# Fitting a nanobody to the mixed surface of GcvH

How does a binder grip a surface where charged and greasy groups sit side by side? This site on GcvH, the glycine cleavage system H protein of a Clostridiaceae bacterium, mixes carboxylates, small hydrophobic side chains and exposed strand backbone. Covering the hydrophobic parts releases water, but any polar group buried along the way needs a new hydrogen-bond partner.

The target sequence: MAIVKEDLLYTRSHEWVRFADGLATIGITDYARNELGELVFAEAVSSGRRVVPGQSVGAIESVKVAADILSPLTGEIVESRTEIGDELDQLTADPYAVWFVVIRPDHLSELDDLMDAAAYEDFCASEG

The starting binder, a 123-residue nanobody: QVQLVESGGGLVQAGGSLRLSCAASGRTDIISRMGWFRQAPGKERESVAAIYLYLRGAHYADSVKGRFTISRDNSKNTVYLQMNSLKPEDTAVYYCAAILSALFRPAGEYDYWGQGTQVTVSS

Computed backbone of the complex, before any changes:
Amino acid sequence: MAIVKEDLLYTRSHEWVRFADGLATIGITDYARNELGELVFAEAVSSGRRVVPGQSVGAIESVKVAADILSPLTGEIVESRTEIGDELDQLTADPYAVWFVVIRPDHLSELDDLMDAAAYEDFCASEG
Amino acid sequence: QVQLVESGGGLVQAGGSLRLSCAASGRTDIISRMGWFRQAPGKERESVAAIYLYLRGAHYADSVKGRFTISRDNSKNTVYLQMNSLKPEDTAVYYCAAILSALFRPAGEYDYWGQGTQVTVSS
Repeated sequence: MAIVKEDLLYTRSHEWVRFADGLATIGITDYARNELGELVFAEAVSSGRRVVPGQSVGAIESVKVAADILSPLTGEIVESRTEIGDELDQLTADPYAVWFVVIRPDHLSELDDLMDAAAYEDFCASEG
Repeated sequence: QVQLVESGGGLVQAGGSLRLSCAASGRTDIISRMGWFRQAPGKERESVAAIYLYLRGAHYADSVKGRFTISRDNSKNTVYLQMNSLKPEDTAVYYCAAILSALFRPAGEYDYWGQGTQVTVSS
């Protein structure tokens, strides 16, 4: 059973979001980590790039599966975890401790579209 | 919807060079990755090179490492394949391909394909 953290927001594309001090930190959920299997590649998009919902802020790959990490928000990437490709073991061990990017949102109302932990658990159970 | 148009193919002597271009149009704002593939007569299509449009890395087949270079110009929605030190075994139809940003796709699968450009390397 995948671990879900109570104090985060979640997307339908399986990103977690921690919003604090006007900034949104983005990573992949334990569910997404489980679906990928053994990781072979990860990279985060460099700071300074602007994104909108659905645009990639990073990529992650296993032997058979590839995924983009999708921004849920319109904003600017203000910090990028450039070392993440060297931290695949840590990302596997705890995906909530290994973030990809930090975004400064343009529109805080976009956070209202995200799921809390209970809603995300229900969503994952319905995907089966 | 994305359209891809290749150009730059032709006939060249062994040891020569060609530069292929692939221009993307349509929903280019969410293209994550583009790549070049080739198919020689009687052979299966094979990956040649790939690049994420927003990341640093590029990937190459072992058979072309050191000879081919993939690059991008995001302002023109175009990727290039510089092919140097060409050999007769590089003769193939070269295809451009693209993946939109997505979650949980099979590795190496591309959603959109160009029509191809012929590269012929004579000995």

Residues are numbered sequentially along each chain, without an antibody numbering scheme. All structures and outcomes here are model predictions, and none has been checked by experiment.

At the outset, the binder's CDR1 loop makes polar contacts with target Gln55, Glu61 and Asp68. CDR2 lies across target Phe41, Glu43, Val45, Arg49 and Ala59. CDR3 pairs with the target backbone at Lys64, Ala66 and Asp68, and reaches toward His14 and Leu36. Each step applies changes to the binder and compares the result with the running best, initially the starting design.

## Step 1: Tyr52Ile/Tyr54Arg/Ser101Ala

This combination is strongly disfavored by the calculation and is set aside. In CDR2, Tyr52 rests against target Phe41 and Ala59 and hydrogen-bonds to Glu61, while Tyr54 covers target Val45 and Arg49. Ser101, in CDR3, touches target Asp68.

The variant has no reliable binding pose, so its new contacts are unknown. Isoleucine cannot make the tyrosine's hydrogen bond, and arginine would bring a positive charge near target Arg49. Either could contribute, but the changes are not tested separately.

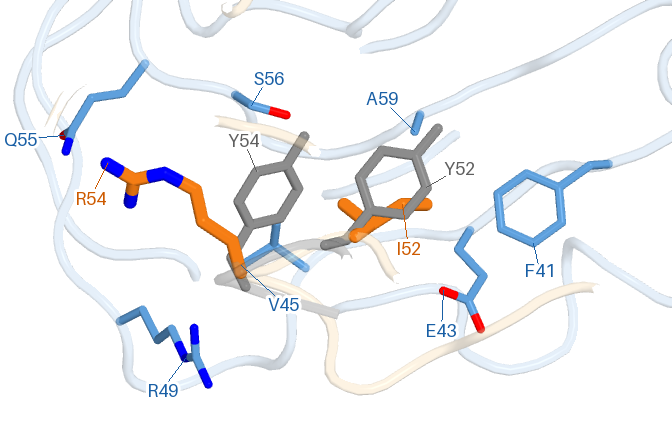
Tyr52Ile and Tyr54Arg near target Phe41, Val45, Arg49 and Ala59, with old side chains in gray, new ones in orange and target residues in blue. The close-ups each come from a single predicted structure, whose polar contacts are dashed; the text follows the consensus of the predictions, so the two can differ.

## Step 2: Arg56Ser/Phe104Arg

Predicted binding is weaker with this pair, and the starting design stays. In CDR2, Ser56 keeps the backbone hydrogen bond to target Glu43 but replaces arginine's salt bridge with an ordinary hydrogen bond.

More changes in CDR3. Phe104 nestles among target His14, Ala32, Glu35, Leu36 and Val65, and its backbone bonds to Ala66. Arg104 only grazes Ala66 and Ala67. Despite the nearby glutamate, this hollow seems better suited to a nonpolar ring, though the lost salt bridge may also matter.

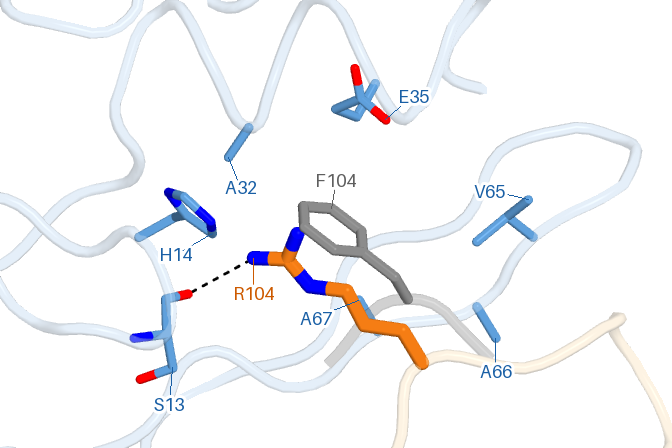
Phe104Arg beside target His14, Ala32, Glu35, Val65 and Ala66.

## Step 3: Arg56His/Ala107Tyr

These changes leave predicted binding about the same and are not kept. His56 gives up the salt bridge but still hydrogen-bonds to target Glu43 and lies against it. In CDR3, Tyr107 extends alanine's contact with target Lys64 and Val65 to Ala66. It trades the backbone pairing with Lys64 for hydrogen bonds to the backbone of Ser62 and Val65.

Meanwhile, binder Phe104 loses touch with target His14 and Val65, along with its bond to Ala66. Gains and losses may simply cancel.

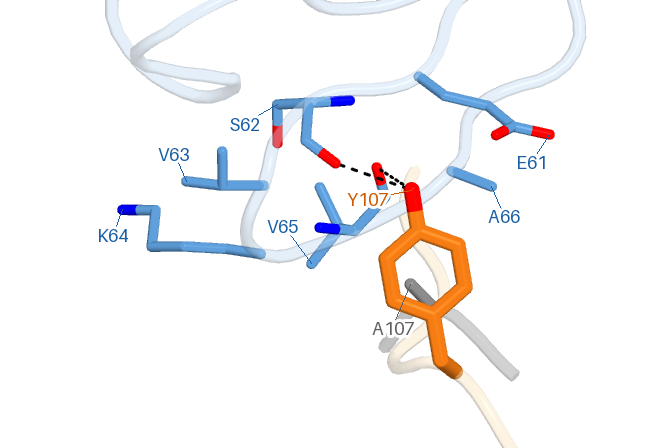
Ala107Tyr alongside target Ser62, Lys64, Val65 and Ala66.

## Step 4: Ser101Asn/Leu103Met

This CDR3 variant is a better predicted binder and becomes the running best. Where Ser101 touches only target Asp68, Asn101 also reaches Ser56 and Leu70 and hydrogen-bonds to the backbone of Gly54. Its longer, amide-tipped side chain appears to span a gap that serine cannot.

Met103 keeps leucine's contact with target Ser13 but not His14, and binder Phe104 loses its backbone bond to Ala66. The contacts make asparagine the likelier source of the gain, without isolating it.

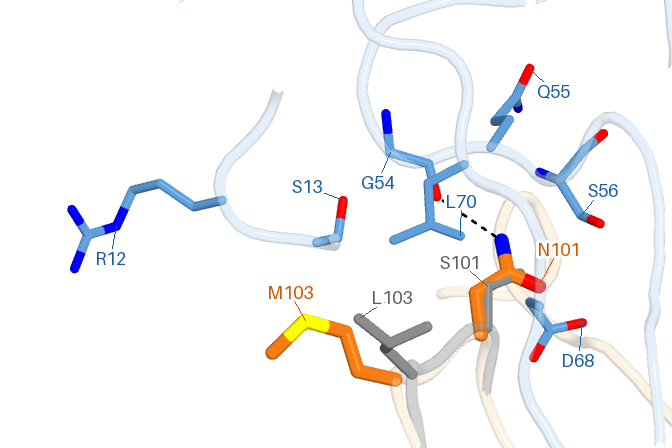
Ser101Asn and Leu103Met near target Ser13, Gly54, Ser56, Asp68 and Leu70.

## Step 5: Tyr54Pro/Leu55Tyr

The pair is expected to reduce affinity sharply, so it is dropped. In the running best, Tyr54 leans on target Arg49, and Leu55 sits against Glu43, Ala44 and Val45. The model cannot place the variant with any certainty. Proline removes the ring and restricts the CDR2 backbone, while tyrosine may be too bulky for leucine's place.

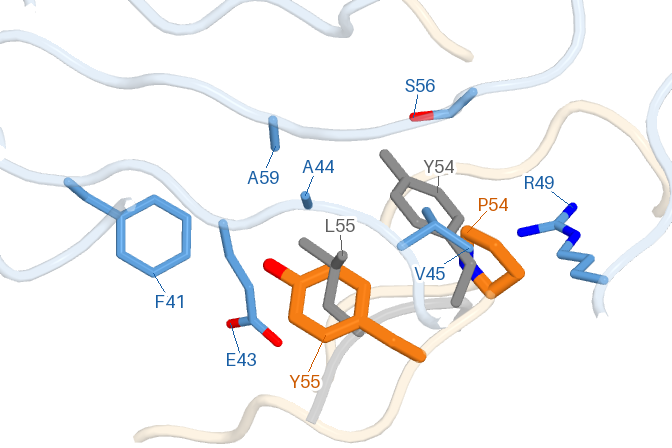
Tyr54Pro and Leu55Tyr, overlaid on the earlier design's pose, near target Glu43, Ala44, Val45 and Arg49.

## Step 6: Tyr54Arg/Leu55Phe/Arg56Lys

The result is a far poorer predicted binder, and the running best stands. The original residues meet target Arg49, the stretch from Glu43 to Val45, and the Glu43 carboxylate, respectively. No dependable pose emerges for their replacements.

Phenylalanine keeps position 55 hydrophobic and lysine keeps position 56 positive, but both alter the shape. Arg54 could again be repelled by target Arg49.

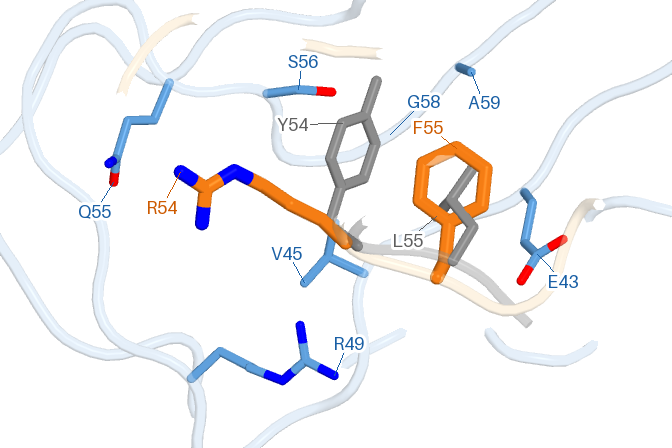
Tyr54Arg and Leu55Phe near target Glu43, Val45, Arg49 and Ala59.

## Step 7: Arg105Trp/Pro106Tyr/Ala107Leu

The calculation favors this CDR3 trio, which joins Asn101 and Met103 in the running best. Trp105 preserves the backbone pairing with target Ala66 and adds contact from Ala66 through Asp68. Pro106 only skims target Lys64, whereas Tyr106 settles against Val65. Leu107 retains the backbone bond and contact with Lys64 while spreading onto Glu61, Val65 and Ala66.

The larger side chains plausibly bury more of the target strand while leaving its backbone bonds intact. That apparently outweighs binder Phe104 slipping away from target His14 and Ala32.

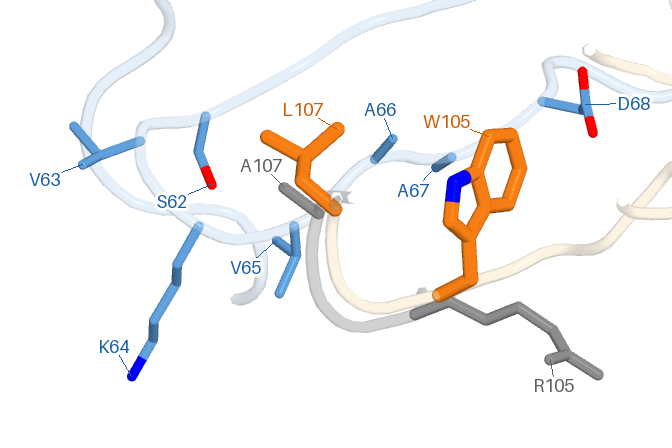
Arg105Trp and Ala107Leu along target Lys64, Val65, Ala66, Ala67 and Asp68.

## Step 8: Ile30Thr/Phe104Ala

Predicted binding is much weaker here, and neither change is retained. Ile30, in CDR1, hardly reaches target Gln55, but Phe104 is in close contact with Glu35, Leu36 and Val65. The variant yields no trustworthy pose. Cutting the ring back to a methyl group would leave that hollow largely empty, making Phe104Ala the more probable cause.

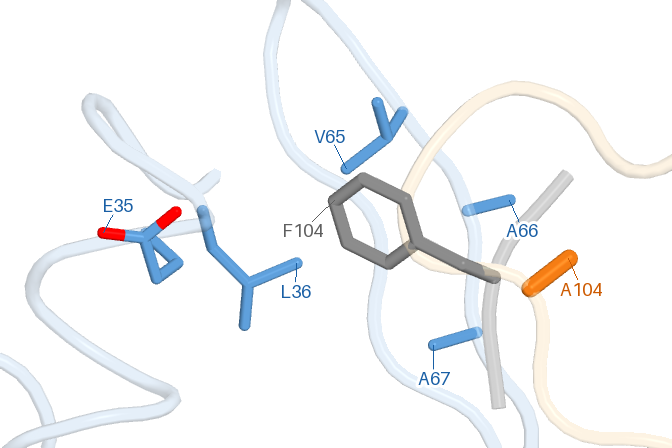
Phe104Ala near target Glu35, Leu36 and Val65.

## Step 9: Leu100Val/Tyr106His

Together these CDR3 changes are expected to reduce affinity, and they are left behind. Leucine and valine at position 100 both only brush target Asp68. His106 gives up tyrosine's firm contact with Val65, remaining at the fringe of that residue and Lys64.

Binder Asn101 also loses target Asp68, and Leu107 loses Glu61. A new hydrogen bond from binder His59 to Glu61 and renewed contact between Phe104 and target Ala32 do not make up the difference. The smaller, more polar histidine may cover the strand less well.

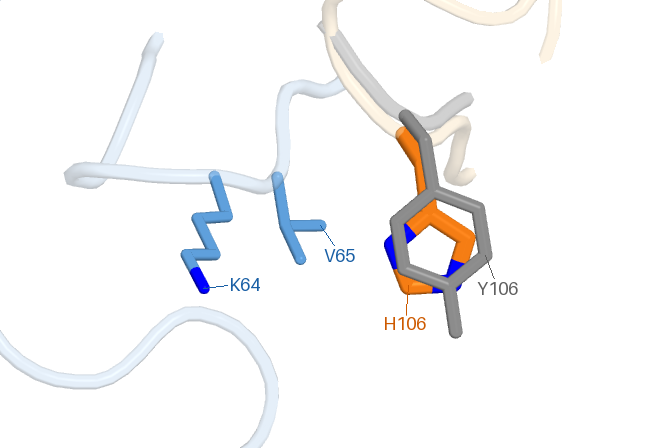
Tyr106His beside target Lys64 and Val65.

## Step 10: Asp29Tyr/Tyr54Asn/Leu55Tyr

The calculation heavily disfavors this set, leaving the running best unchanged. In CDR1, Asp29 hydrogen-bonds through its backbone to target Gln55. Tyr54 covers target Val45 and Arg49, and Leu55 fits between the Glu43 to Val45 stretch and Gly58 and Ala59.

The variant's placement is too uncertain to read contacts from. As in steps 5 and 6, positions 54 and 55 change together, so their effects remain entangled.

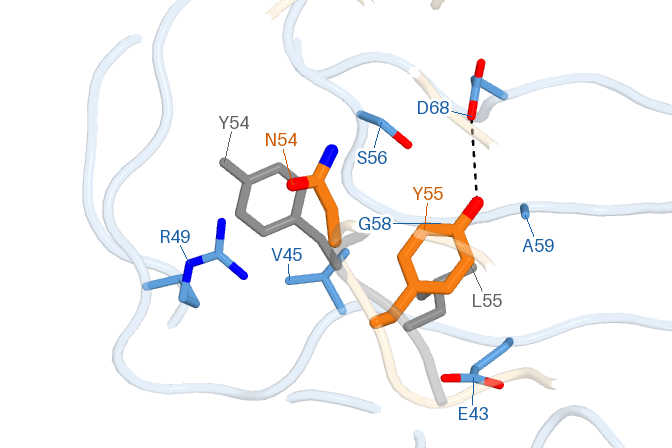
Tyr54Asn and Leu55Tyr near target Glu43, Val45, Arg49, Gly58 and Ala59.

## Step 11: Leu55Lys/Leu107His

A large loss of affinity is predicted, so both leucines stay. Leu55 occupies the patch around target Ala44, Val45 and Ala59, and Leu107 covers Glu61 and Lys64 through Ala66. The model finds no convincing pose once they are replaced.

Lysine might seem a natural partner for nearby target Glu43, but its charge could be costly to bury among nonpolar neighbors. Histidine likewise brings polarity to a largely hydrophobic contact.

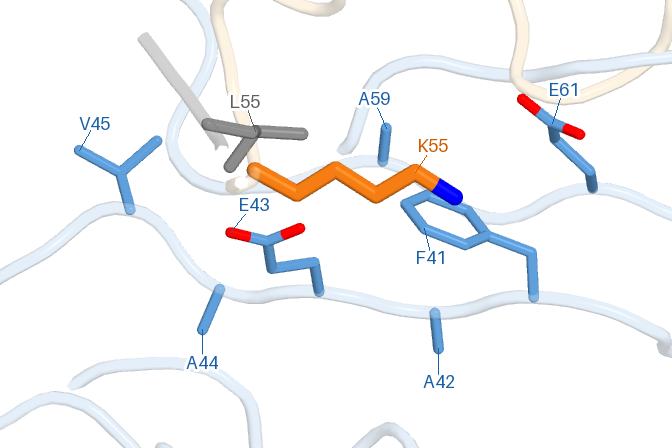
Leu55Lys, superimposed on the earlier design's pose, near target Glu43, Ala44, Val45 and Ala59.

## Step 12: Met103Leu/Trp105Arg

Restoring these starting residues is expected to enhance affinity, and the variant becomes the running best. Leu103 touches target Ser13 but lacks the contact Met103 has with His14 at this stage. Arg105 keeps the backbone bond to Ala66 and sheds tryptophan's side-chain contacts.

Elsewhere, binder Phe104 regains target His14 and Ala32 while leaving Val65. At target Glu61, a hydrogen bond from binder His59 appears and the Arg33 salt bridge disappears. Better seating of Phe104 might help, but the contacts offer no clear explanation. A change that arrives in a favored group, as these two did, need not be worth keeping.

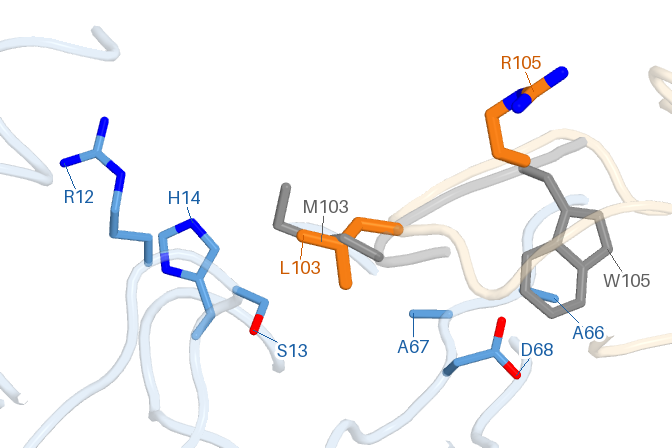
Met103Leu and Trp105Arg near target Ser13, His14, Ala66 and Asp68.

## Step 13: Phe104Tyr/Arg105His/Tyr106Trp

This design is a much poorer predicted binder and is discarded. Beforehand, Phe104 sits among target His14, Ala32, Glu35, Leu36 and Ala67. Its backbone and that of Arg105 bond to Ala66, and Tyr106 rests on Lys64.

No reliable pose remains afterward. An added hydroxyl at 104 may lack room or a partner, and the new rings beside it could disturb the loop's shape.

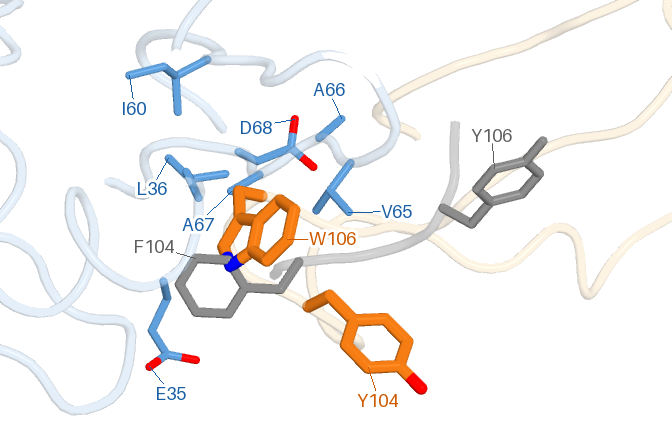
Phe104Tyr and Tyr106Trp, placed on the earlier design's pose, near target Glu35, Leu36, Val65 and Ala67.

## Step 14: Asp29Ser/Ser32His

Predicted binding is far weaker with this CDR1 pair, which is not adopted. Ser29 loses aspartate's hydrogen bond to target Gln55 and makes only glancing contact. His32 keeps serine's hydrogen bond to Asp68 and presses against that residue too.

Binder Arg56 even gains a salt bridge to target Glu43, and Phe104 recovers Val65. The lost Gln55 bond may matter, but the contacts do not account for so large a drop.

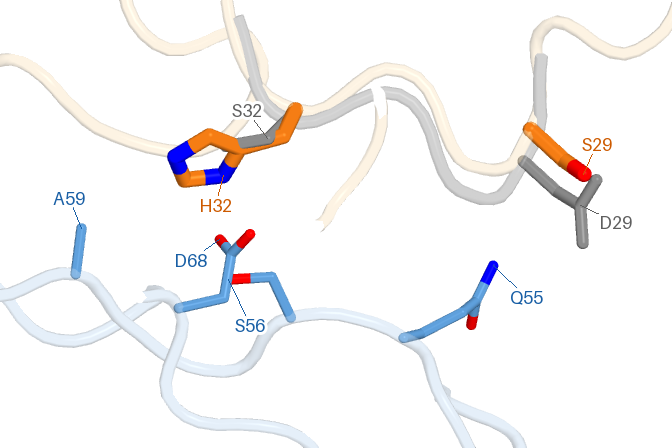
Asp29Ser and Ser32His near target Gln55, Ser56 and Asp68.

## Step 15: Asn101Tyr/Phe104Arg/Leu107Ala

These changes are strongly disfavored by the calculation, and the running best holds. They remove the asparagine that bonds to target Gly54, the ring lodged between His14 and Leu36, and the leucine lying over Lys64 to Ala66. The variant cannot be positioned reliably. With so much of the CDR3 contact surface altered at once, no single change can be blamed.

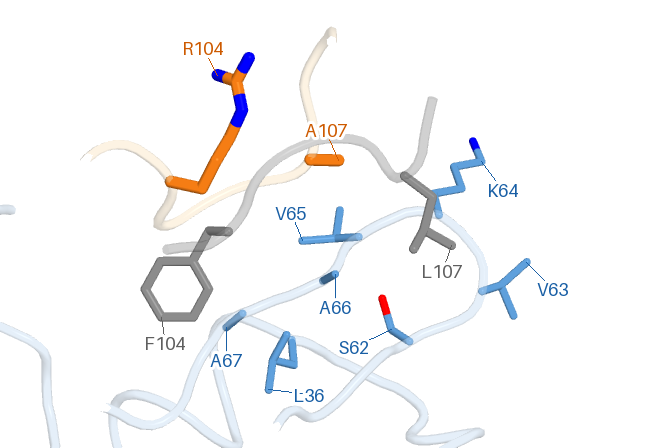
Phe104Arg and Leu107Ala, mapped onto the earlier design's pose, near target Leu36, Lys64, Val65 and Ala66.

## Step 16: Tyr52His/Asn101Phe/Leu107Met

Affinity is expected to fall steeply, so this set is not carried forward. His52 abandons tyrosine's contacts with target Phe41, Ala59 and Glu61 and hydrogen-bonds to Asp68 instead. Phe101 touches Gln55, Ser56 and Asp68 but loses Leu70 and the bond to Gly54. Met107 keeps leucine's contacts apart from Glu61.

Binder Asp29 and His59 also lose their hydrogen bonds. New salt bridges, from binder Arg33 to target Asp68 and from Arg56 to Glu43, do not compensate. The pattern suggests a shifted interface that has lost much of its hold around Glu61.

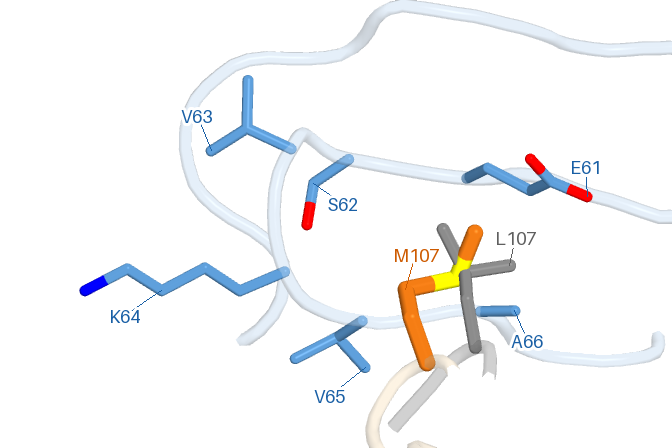
Leu107Met beside target Glu61, Lys64, Val65 and Ala66.

## What this target wants from a binder

The best design overall comes from step 12. It differs from the start by Ser101Asn/Pro106Tyr/Ala107Leu and is a far better predicted binder, with a confidently modelled interface.

Its sequence: QVQLVESGGGLVQAGGSLRLSCAASGRTDIISRMGWFRQAPGKERESVAAIYLYLRGAHYADSVKGRFTISRDNSKNTVYLQMNSLKPEDTAVYYCAAILNALFRYLGEYDYWGQGTQVTVSS

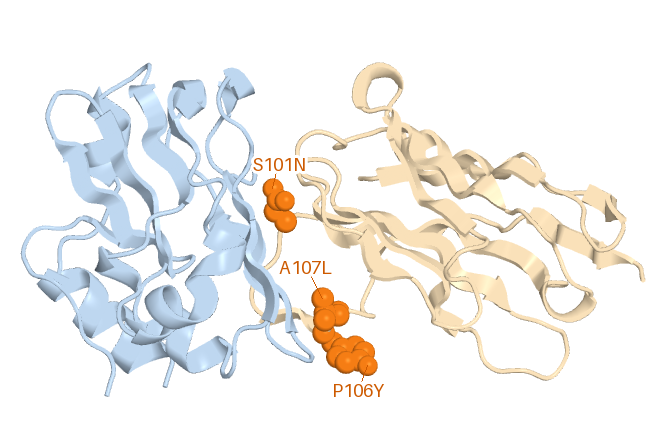
The final complex, with the target in pale blue, the binder in pale orange and the side chains of Ser101Asn/Pro106Tyr/Ala107Leu as orange spheres.

The predictions favor a CDR3 whose backbone pairs with target Asp68, Ala66 and Lys64, through binder positions 102, 104, 105 and 107. On that frame, they favor phenylalanine at 104 for the hollow by His14 and Leu36, and an amide at 101 that reaches the Gly54 backbone. Tyrosine at 106 and leucine at 107 cover the surface around Lys64, while Leu103 and Arg105 are together preferred to methionine and tryptophan.

In CDR2, the favored arrangement keeps Tyr52 against target Phe41 and Glu61, Tyr54 over Arg49, and the compact, nonpolar Leu55 near Val45 and Ala59. Position 56 bonds to Glu43 through its backbone and seems more tolerant. In CDR1, Asp29 and Ser32 supply hydrogen bonds to target Gln55 and Asp68.

The calculations argue against replacing Phe104, putting rings or charge at 55, placing large aromatics at 101, or giving up the CDR2 tyrosines. Because changes always come in groups, these preferences for single positions remain inferences. Overall, the predictions favor close fit and well-placed hydrogen bonds over additional salt bridges.